Reading a Nanobody Interface: Questions on a DUF2442 Domain

The target is a DUF2442 domain-containing protein from Accumulibacter sp.; its sequence, possibly one domain of a longer protein, is: MDWEVLEARVLEHGRFHVKFADGLEGTVRFAPTAYRGVFAKLRDPEMFRQLYVNGYFVTWPGELDLAPDAMHHFIKESGEWLLQ
The binder is a nanobody of 126 residues, and the starting design reads: QVQLQESGGGLVAAGGSLRLSCAASGNTSGIFYMGWYRQAPGKERELVASILSGGGTRYADSVKGRFTISRDNAKNTVYLAMASLKPEDTAVYYCAARARLDGSDVPGMYQRKKYWGQGTQVTVSS

This is the structural model for those sequences.
Amino acid sequence: MDWEVLEARVLEHGRFHVKFADGLEGTVRFAPTAYRGVFAKLRDPEMFRQLYVNGYFVTWPGELDLAPDAMHHFIKESGEWLLQ
Amino acid sequence: QVQLQESGGGLVAAGGSLRLSCAASGNTSGIFYMGWYRQAPGKERELVASILSGGGTRYADSVKGRFTISRDNAKNTVYLAMASLKPEDTAVYYCAARARLDGSDVPGMYQRKKYWGQGTQVTVSS
Repeated sequence: MDWEVLEARVLEHGRFHVKFADGLEGTVRFAPTAYRGVFAKLRDPEMFRQLYVNGYFVTWPGELDLAPDAMHHFIKESGEWLLQ
Repeated sequence: QVQLQESGGGLVAAGGSLRLSCAASGNTSGIFYMGWYRQAPGKERELVASILSGGGTRYADSVKGRFTISRDNAKNTVYLAMASLKPEDTAVYYCAARARLDGSDVPGMYQRKKYWGQGTQVTVSS
């Protein structure tokens, strides 16, 4: 699949780099407003750093997922997915 | 919510075949993973086979070449075709699904939920 995530690496709190199976790379960034609902715990930098790739998508402990197709779309369009 | 209903279990002689079905109902649009697990008496539940919405499959080493998982997207149903059954395959087989539900109002941010069926008994006689 085009949007299979191969790896993800935390750059700083609220920002990480991702590489897809098709060779696309880019960044994902959390605006301060994105830390809400079940994702509010990621406001803690230690919790944020625990992201990992589960098969083909980015996730955090607690089953907090980012949709890889949306991620691929925005990174392809502009190099970055800003969550806000 | 998602409900899972298994069927197709039973008693079969060694060397025989069975086909398990798991039908998903309720809010199924977020399901991205379905799979089969089994638990023999006194043992831990173990993955048998799984299938992603994109079609990728995975199998336990002990069932490779004998079991096949498949999905009918129109029916929201996954199947486990079991061939060359052995007494060691005797277990309760559970269907599992993972879905993206409730998480955030930010598009693309989800909390994954796990759902389990009630299980169906497979007994392989020697």

Binder residues are numbered sequentially along the chain, not by an antibody scheme. Every structure and every binding effect described here comes from computation; none has been measured in a laboratory.

The modelled site on the target combines a greasy patch, made by F30, F39, L66 and L83, with an acidic stretch that includes E63 and D65. V38 and R36 lie on a nearby loop, and W3, E4 and Y56 offer further surface. In the starting design, the binder's third loop, CDR3, does most of the work. M109 sits against the greasy patch. R112 forms salt bridges with E63 and D65, and D105 forms one with R36. The backbones of G103, G108, Y110 and R112 hydrogen-bond with the backbones of V38, A67, D65 and E63. From CDR2, L52 rests on Y56.

Each round compares a variant with the current lead, which at first is the starting design. A variant replaces the lead only if it outperforms it in silico. Try to predict each answer before reading it.

Round 1. The variant is L52I + G103N + Q111R. In the current lead, L52 in CDR2 packs against the target's Y56. In CDR3, G103 shares a backbone hydrogen bond with V38, while Q111 lies on V38 and L64 and its side chain hydrogen-bonds to the backbone of G62. What happens when all three change?

Result: The combination is predicted to be strongly harmful, and the current lead stays. The model offers no reliable placement for the new side chains. One likely factor is the charge that arginine brings beside greasy V38 and L64, though the three substitutions are not separated.

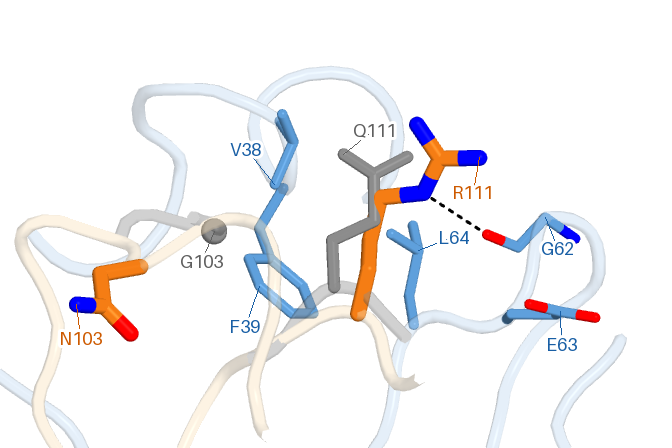
Close-up of Q111R and G103N, with old side chains gray, new ones orange and the target's V38, F39, G62, E63 and L64 blue. The close-ups each come from a single predicted structure, whose polar contacts are dashed; the text follows the consensus of the predictions, so the two can differ.

Round 2. The variant is V106Y + G108M + M109H, all in CDR3. V106 only grazes the target's R36, L83 and Q84. G108 pairs with A67 through backbone hydrogen bonding, and M109 fills the patch formed by F30, F39, L66 and L83. Does this new trio suit the site?

Result: It underperforms in silico, so the lead is unchanged. The new contacts cannot be read with confidence. Histidine is more polar than methionine and probably suits the greasy patch less well, but the other two substitutions may share the blame.

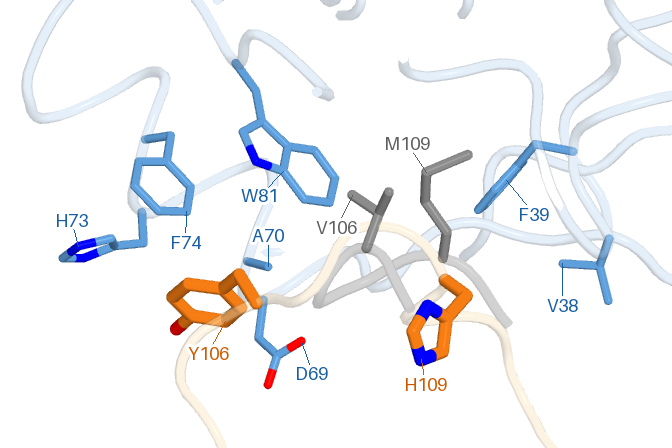
Close-up of M109H and V106Y with the target's V38, F39, D69, A70, H73, F74 and W81.

Round 3. A single substitution, G103A, adds one methyl group in CDR3, where the glycine's backbone hydrogen-bonds with the backbone of the target's V38. Is so small an addition tolerated?

Result: G103A is predicted to be harmful, and the lead is kept. The pose around A103 is too uncertain to show whether the hydrogen bond survives, so the contacts leave the cause open.

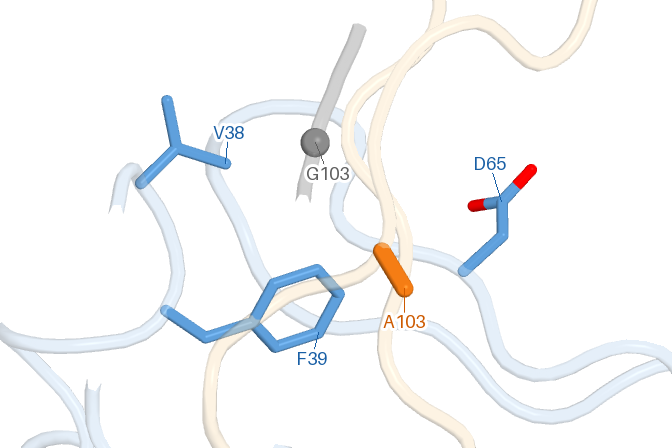
Close-up of G103A, the variant laid onto the earlier design's pose, with the target's V38, F39 and D65.

Round 4. The variant is L52Q + G108A + Y110Q. L52 packs on the target's Y56, and G108 has its backbone hydrogen bond with A67. Y110 also bonds through its backbone, to D65, while packing on A67. Can two glutamines and an alanine take over?

Result: The variant underperforms by a wide margin in silico, and nothing is carried forward. Its interface is not modelled clearly. Polar glutamine is probably a poorer partner than leucine for the ring of Y56, but this is only one of three possible causes.

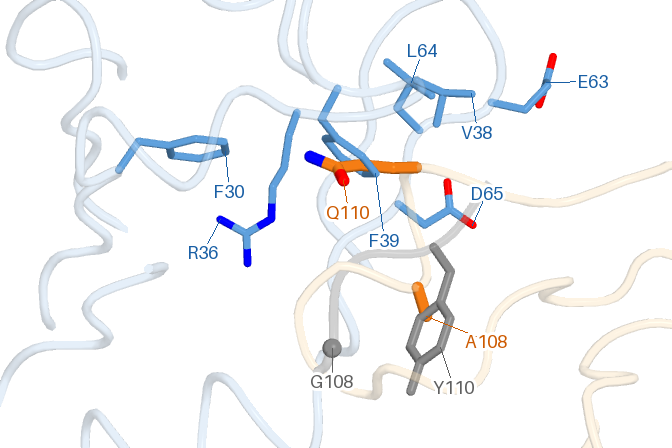
Close-up of Y110Q and G108A, the variant laid onto the earlier design's pose, with the target's F30, R36, V38, F39, E63, L64 and D65.

Round 5. G108R is tested alone. The CDR3 glycine has no side chain, and its backbone hydrogen-bonds with that of the target's A67. Could a long, positively charged side chain find a use here?

Result: G108R is predicted to be severely harmful, so G108 stays. No dependable position emerges for the arginine. The likely problem is bulk: a large side chain now needs room where there was none before.

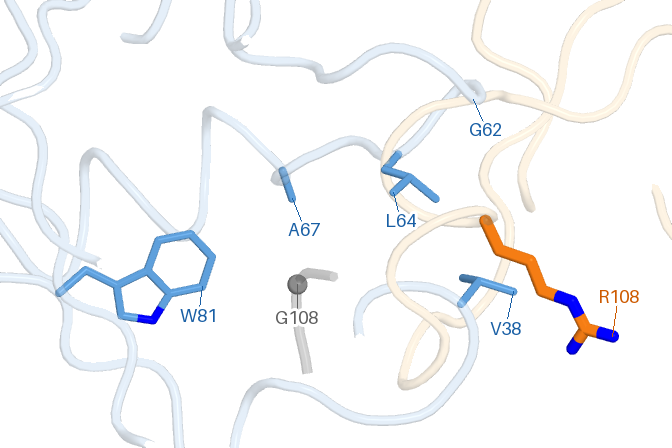
Close-up of G108R, the variant laid onto the earlier design's pose, with the target's V38, G62, L64, A67 and W81.

Round 6. M109V, also alone, swaps one greasy side chain for another. M109 in CDR3 packs against the target's F30, F39, L66 and L83. Is greasiness enough?

Result: Apparently not. M109V is predicted to be harmful, and methionine remains in the lead. Although the variant's pose is uncertain, valine is shorter than methionine and probably fills the patch less completely.

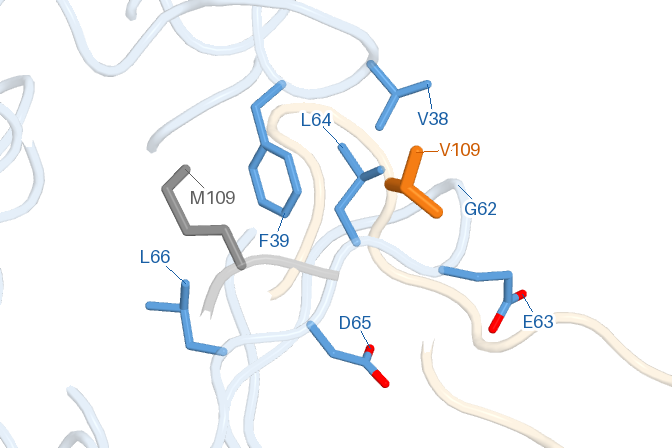
Close-up of M109V, the variant laid onto the earlier design's pose, with the target's V38, F39, G62, E63, L64, D65 and L66.

Round 7. The variant is F32R + R100Y + V106D. All three old residues sit at the edge of the interface: F32 in CDR1 lightly touches the target's Y56 and D65, R100 in CDR3 brushes Y56, and V106 makes slight contact with R36, L83 and Q84. Are such peripheral positions free to change?

Result: Not in this combination, which is predicted to be strongly harmful; the lead stands. The model does not place the new residues convincingly. The weak old contacts do not explain so large a drop, and no single substitution can be blamed.

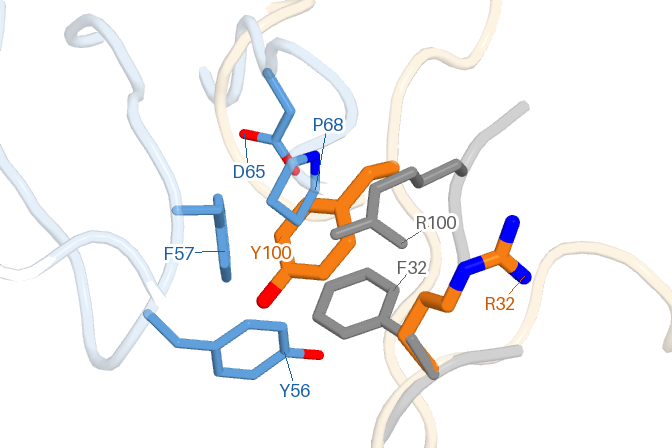
Close-up of R100Y and F32R, the variant laid onto the earlier design's pose, with the target's Y56, F57, D65 and P68.

Round 8. The variant is T28I + D105E + Q111R. T28 in CDR1 has no lasting contact with the target. In CDR3, D105 forms a salt bridge with R36, and Q111 packs on V38 and L64 while its side chain bonds to the backbone of G62. D105E keeps the negative charge; does the set as a whole work?

Result: It falls far behind the current lead in silico and is dropped. The new interactions remain unresolved. Q111R again puts a charge beside V38 and L64, a plausible cause, but it has yet to be tested by itself.

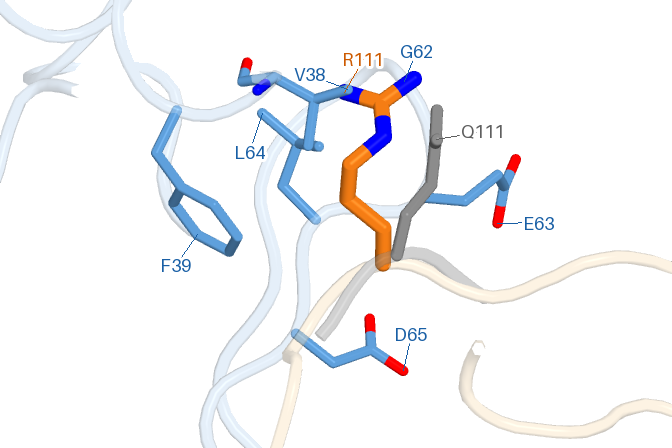
Close-up of Q111R, the variant laid onto the earlier design's pose, with the target's V38, F39, G62, E63, L64 and D65.

Round 9. The variant is G54W + S104M + Y110W. G54 in CDR2 makes no stable contact, and S104 in CDR3 just reaches the target's R36 and F39. Y110 packs on A67 and bonds through its backbone to D65. Do larger side chains gain more surface?

Result: The variant underperforms in silico, leaving the lead in place. Any extra contact is too poorly defined to credit. Tryptophan keeps an aromatic ring at position 110, so loss of aromaticity there cannot be the reason, and the contacts suggest no other.

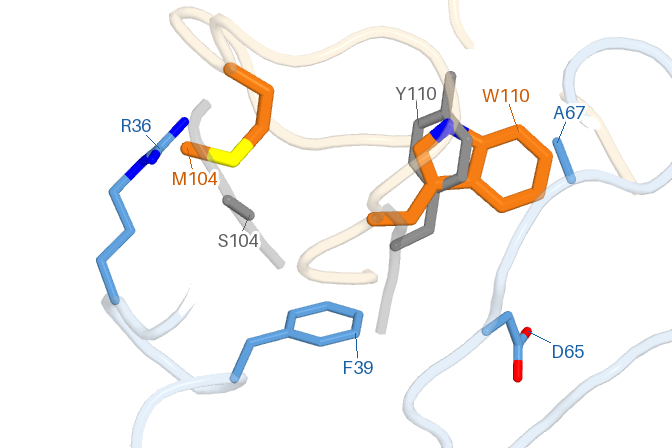
Close-up of Y110W and S104M with the target's R36, F39, D65 and A67.

Round 10. The variant is Y33A + R58Y + K114D. None of the old residues, in CDR1, CDR2 and CDR3 respectively, holds a steady contact with the target. Can changes at three idle positions matter?

Result: The combination is predicted to be highly helpful, and all three substitutions are carried forward. Y58 now packs on the target's E4, G55 and Y56, while A33 and D114 lightly touch Y56 and E63. Elsewhere, L52 adds packing on W3, and R98 gains a hydrogen bond to Y56. The aromatic ring of Y58 probably suits neighboring Y56, though the gain belongs to the group.

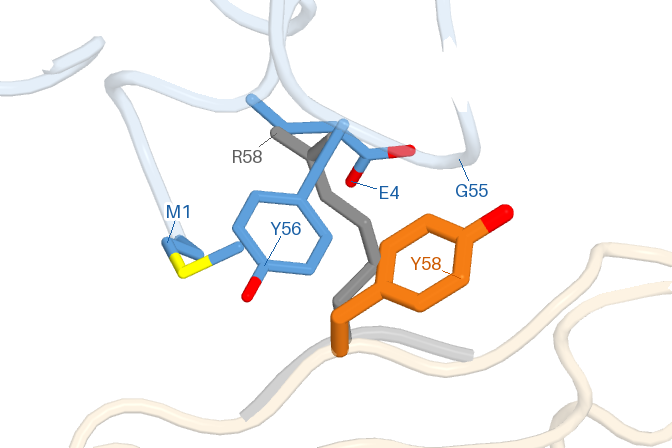
Close-up of R58Y, the old binder laid onto the new pose, with the target's M1, E4, G55 and Y56.

Round 11. The variant is D105S + G108P + R112H, all in CDR3. D105 has its salt bridge with the target's R36, and G108 its backbone bond with A67. R112 packs on F57, E63 and D65, with a salt bridge to D65 and a backbone bond with E63. How much of this can be given up?

Result: Too much is lost, it seems: the variant is predicted to be strongly harmful, and the lead is retained. Its new contacts are not settled. Histidine is shorter than arginine and less reliably charged, so it probably serves D65 less well, but the other changes may matter as much.

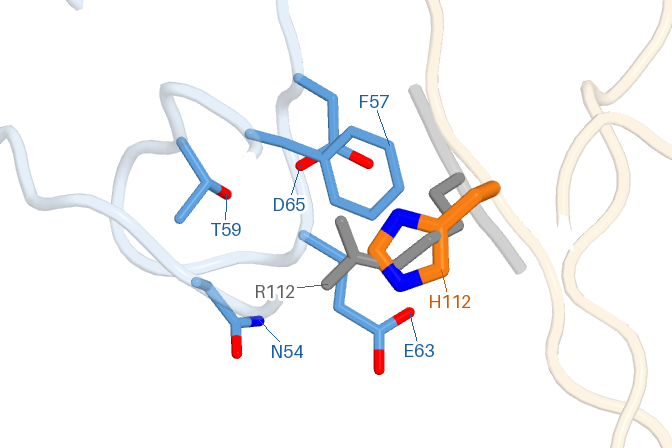
Close-up of R112H with the target's N54, F57, T59, E63 and D65.

Round 12. D105Y is tested alone. It removes the CDR3 aspartate that forms a salt bridge with the target's R36. What is that bridge worth?

Result: Little, by this prediction. D105Y is computed to be harmless, neither clearly better nor worse, so the lead does not change. Y105 makes no steady contact with the target. The salt bridge probably contributes little overall, perhaps because pairing the charges means stripping water from both.

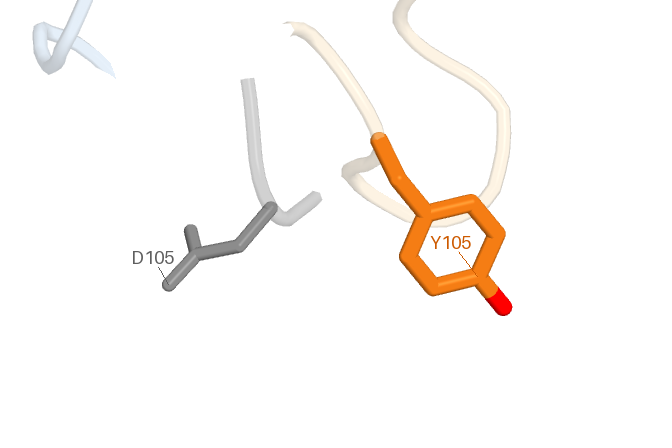
Close-up of D105Y, the old binder laid onto the new pose, with no target residue close enough to be drawn.

Round 13. The variant is G56F + V106L + Y110R. G56 in CDR2 barely meets the target's M1, and V106 skims R36, L83 and Q84. Y110 packs on D65 and A67 and keeps its backbone bond to D65. Might an arginine beside that aspartate help?

Result: The whole set is predicted to be very harmful, and none of it is kept. The model is unsure where the new side chains go. Opposite charges at 110 and D65 might have been expected to attract, so the contacts do not account for the failure.

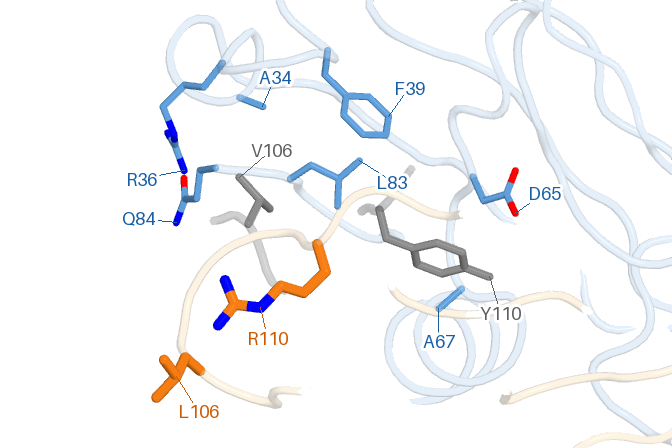
Close-up of Y110R and V106L, the variant laid onto the earlier design's pose, with the target's A34, R36, F39, D65, A67, L83 and Q84.

Round 14. R98E is a lone charge reversal at the start of CDR3. R98 hydrogen-bonds to the target's Y56 and packs on F57. Is it wise to replace it?

Result: R98E outperforms the current lead in silico and becomes part of it. Yet E98 only skims Y56, so visible contacts have been lost. They do not explain the gain, and the cause remains open.

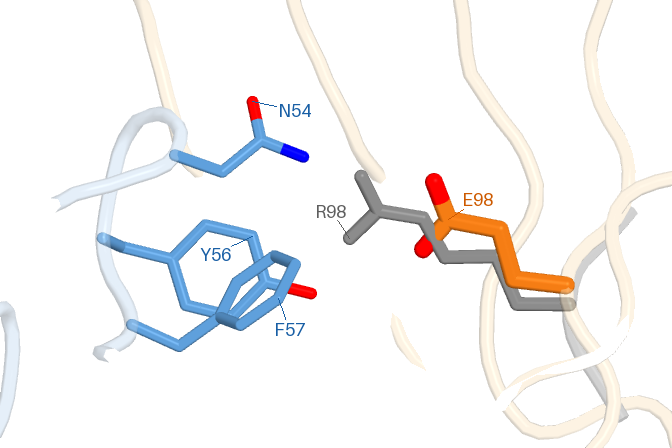
Close-up of R98E with the target's N54, Y56 and F57.

Round 15. The variant is L52A + G56S + R100T. L52 packs on the target's W3 and Y56, G56 is only just in reach of M1, and R100 grazes A67. Can smaller side chains at 52 and 100 be offset by a larger one at 56?

Result: The variant is predicted to be harmful, and the lead is unchanged. S56 gains packing on W3, but A52 and T100 hold no steady contact. Alanine is probably too small to replace leucine's greasy surface, though R100T may also contribute.

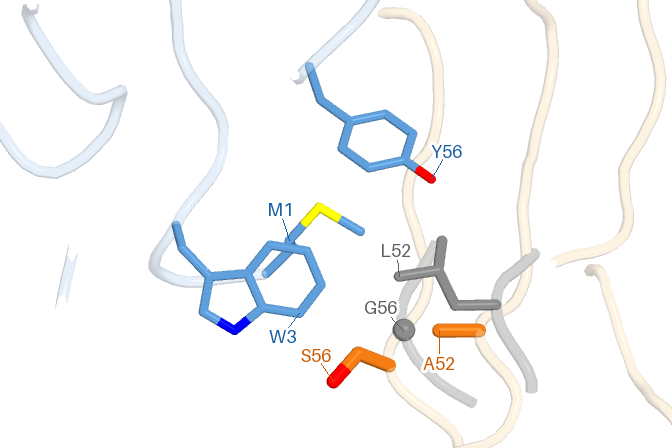
Close-up of L52A and G56S with the target's M1, W3 and Y56.

Round 16. The variant is L52Y + Y110D + Q111E. L52 packs on the target's W3 and Y56. Y110 packs on A67 and bonds through its backbone to D65, while Q111 rests on V38 and its side chain bonds to the backbone of G62. How will two new acids fare?

Result: Poorly; the variant underperforms by a large margin in silico and is set aside. The altered contacts are not modelled reliably. An aspartate at 110 probably meets repulsion from nearby D65, although the effects of the three substitutions cannot be told apart.

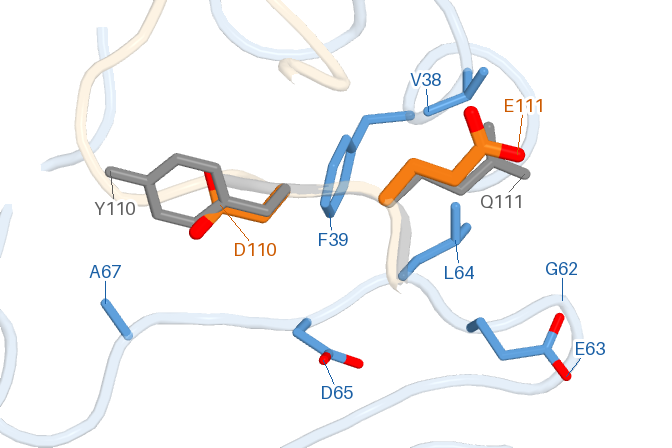
Close-up of Y110D and Q111E with the target's V38, F39, G62, E63, L64, D65 and A67.

Round 17. The variant is A33L + T57W + R100I. A33 in CDR1 slightly touches the target's Y56, T57 in CDR2 does the same with M1, and R100 in CDR3 with A67. Does adding greasy bulk strengthen the edge?

Result: No; the variant is predicted to be strongly harmful, and the lead holds. Some contacts do appear: L33 packs on Y56, D102 packs on V38, and R112 hydrogen-bonds to T59. But L52 loses its packing on Y56, I100 has no steady contact, and W57 still only touches M1. E98 also comes close to D65, where like charges probably repel.

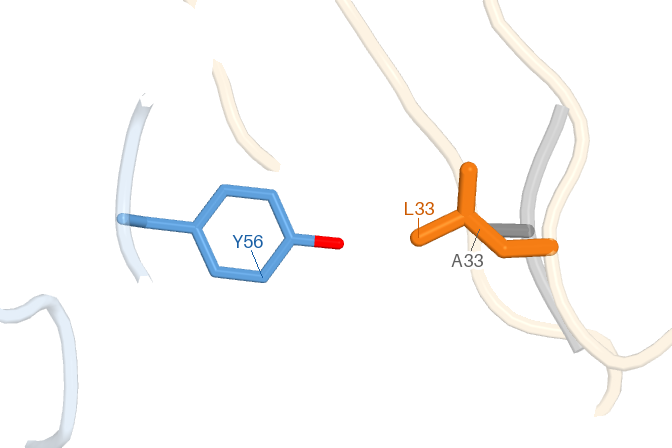
Close-up of A33L with the target's Y56.

Round 18. The variant is V106S + P107W + M109R. V106 makes only glancing contact with the target's R36, L83 and Q84, and P107 with W81. M109 packs on F30, F39, L66 and L83. What becomes of the greasy patch?

Result: The combination is predicted to be severely harmful, so all three old residues remain. No trustworthy arrangement of the new ones emerges. Arginine's charge is probably a poor match for the greasy surroundings of position 109, but the other two changes cannot be cleared.

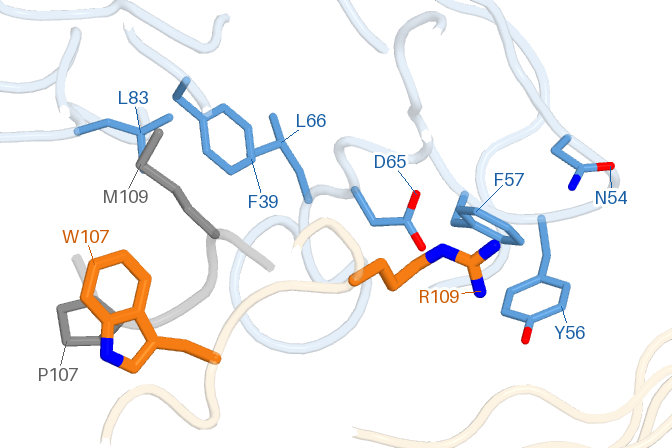
Close-up of M109R and P107W, the variant laid onto the earlier design's pose, with the target's F39, N54, Y56, F57, D65, L66 and L83.

Round 19. The variant is G103S + D105N + D114I, all in CDR3. G103 has its backbone bond with the target's V38, D105 its salt bridge with R36, and D114 lies near E63, which carries the same charge. Is this a good exchange?

Result: The variant outperforms the current lead in silico, and all three substitutions are adopted. S103 packs on V38, N105 lightly touches R36, and I114 packs on E63. R112 gains a hydrogen bond to T59, while L52 loses its packing on Y56. Removing the like charge beside E63 probably helps, but the gain cannot be assigned to one substitution.

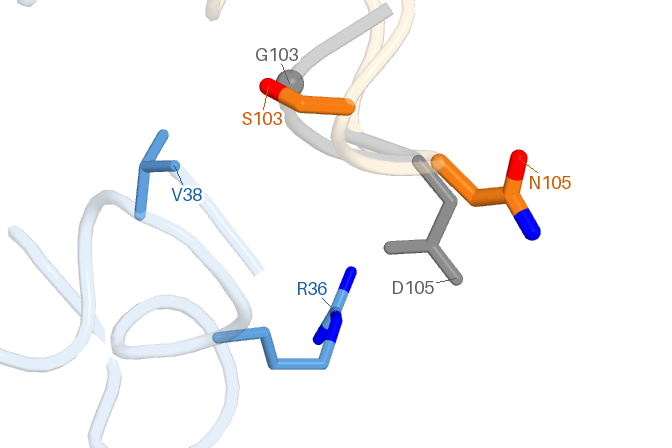
Close-up of G103S and D105N with the target's R36 and V38.

The last lead is the best design overall, and it is predicted to be far better than the starting one. It differs by Y33A, R58Y, R98E, G103S, D105N and K114I. Its sequence is: QVQLQESGGGLVAAGGSLRLSCAASGNTSGIFAMGWYRQAPGKERELVASILSGGGTYYADSVKGRFTISRDNAKNTVYLAMASLKPEDTAVYYCAAEARLDSSNVPGMYQRKIYWGQGTQVTVSS

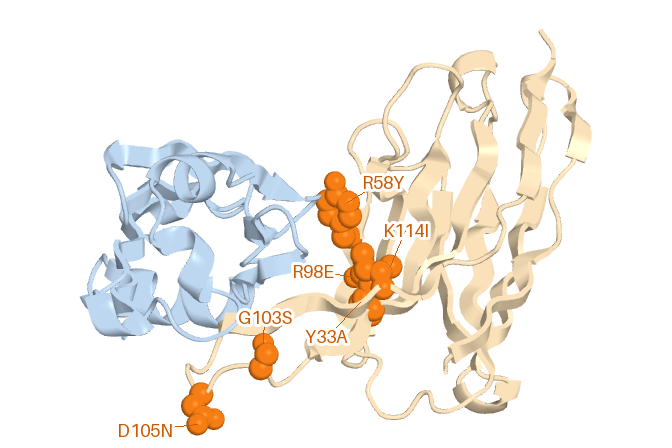
The whole final complex, with the target pale blue, the binder pale orange and the side chains that differ from the start shown as orange spheres.

What does this target want from a binder? The predictions favor a CDR3 that puts a long, greasy side chain into the patch of F30, F39, L66 and L83. M109 does this; valine alone loses, and histidine and arginine appear only in losing groups. They also favor glycine at 108, where arginine alone is strongly harmful and alanine, methionine and proline all fail in company.

Beside these, the predictions favor keeping Y110, Q111 and R112. Q111 suits a neutral side chain that can both pack and hydrogen-bond; arginine and glutamate there occur only in losing groups. R112 offers a positive charge to D65, and its one replacement, histidine, also lost in company. Every replacement of Y110 failed alongside other changes, so the case for tyrosine is suggestive, not proven.

At the edge, the predictions favor leucine at 52, facing W3, and an aromatic residue at 58, beside Y56, E4 and G55. Isoleucine at 114 packs on E63 without adding a like charge. The support for 58 and 114 comes from winning groups, and that for 52 from losing ones, so each keeps some doubt.

Two cautions remain. Visible contacts are an imperfect guide: D105 can lose its salt bridge harmlessly, and R98E helps while giving contacts up. Nor does size alone settle position 103, where alanine fails by itself but serine belongs to a winning group. Overall, the predictions advise against charge in the greasy patch, bulk at 108 and new acids near E63 and D65.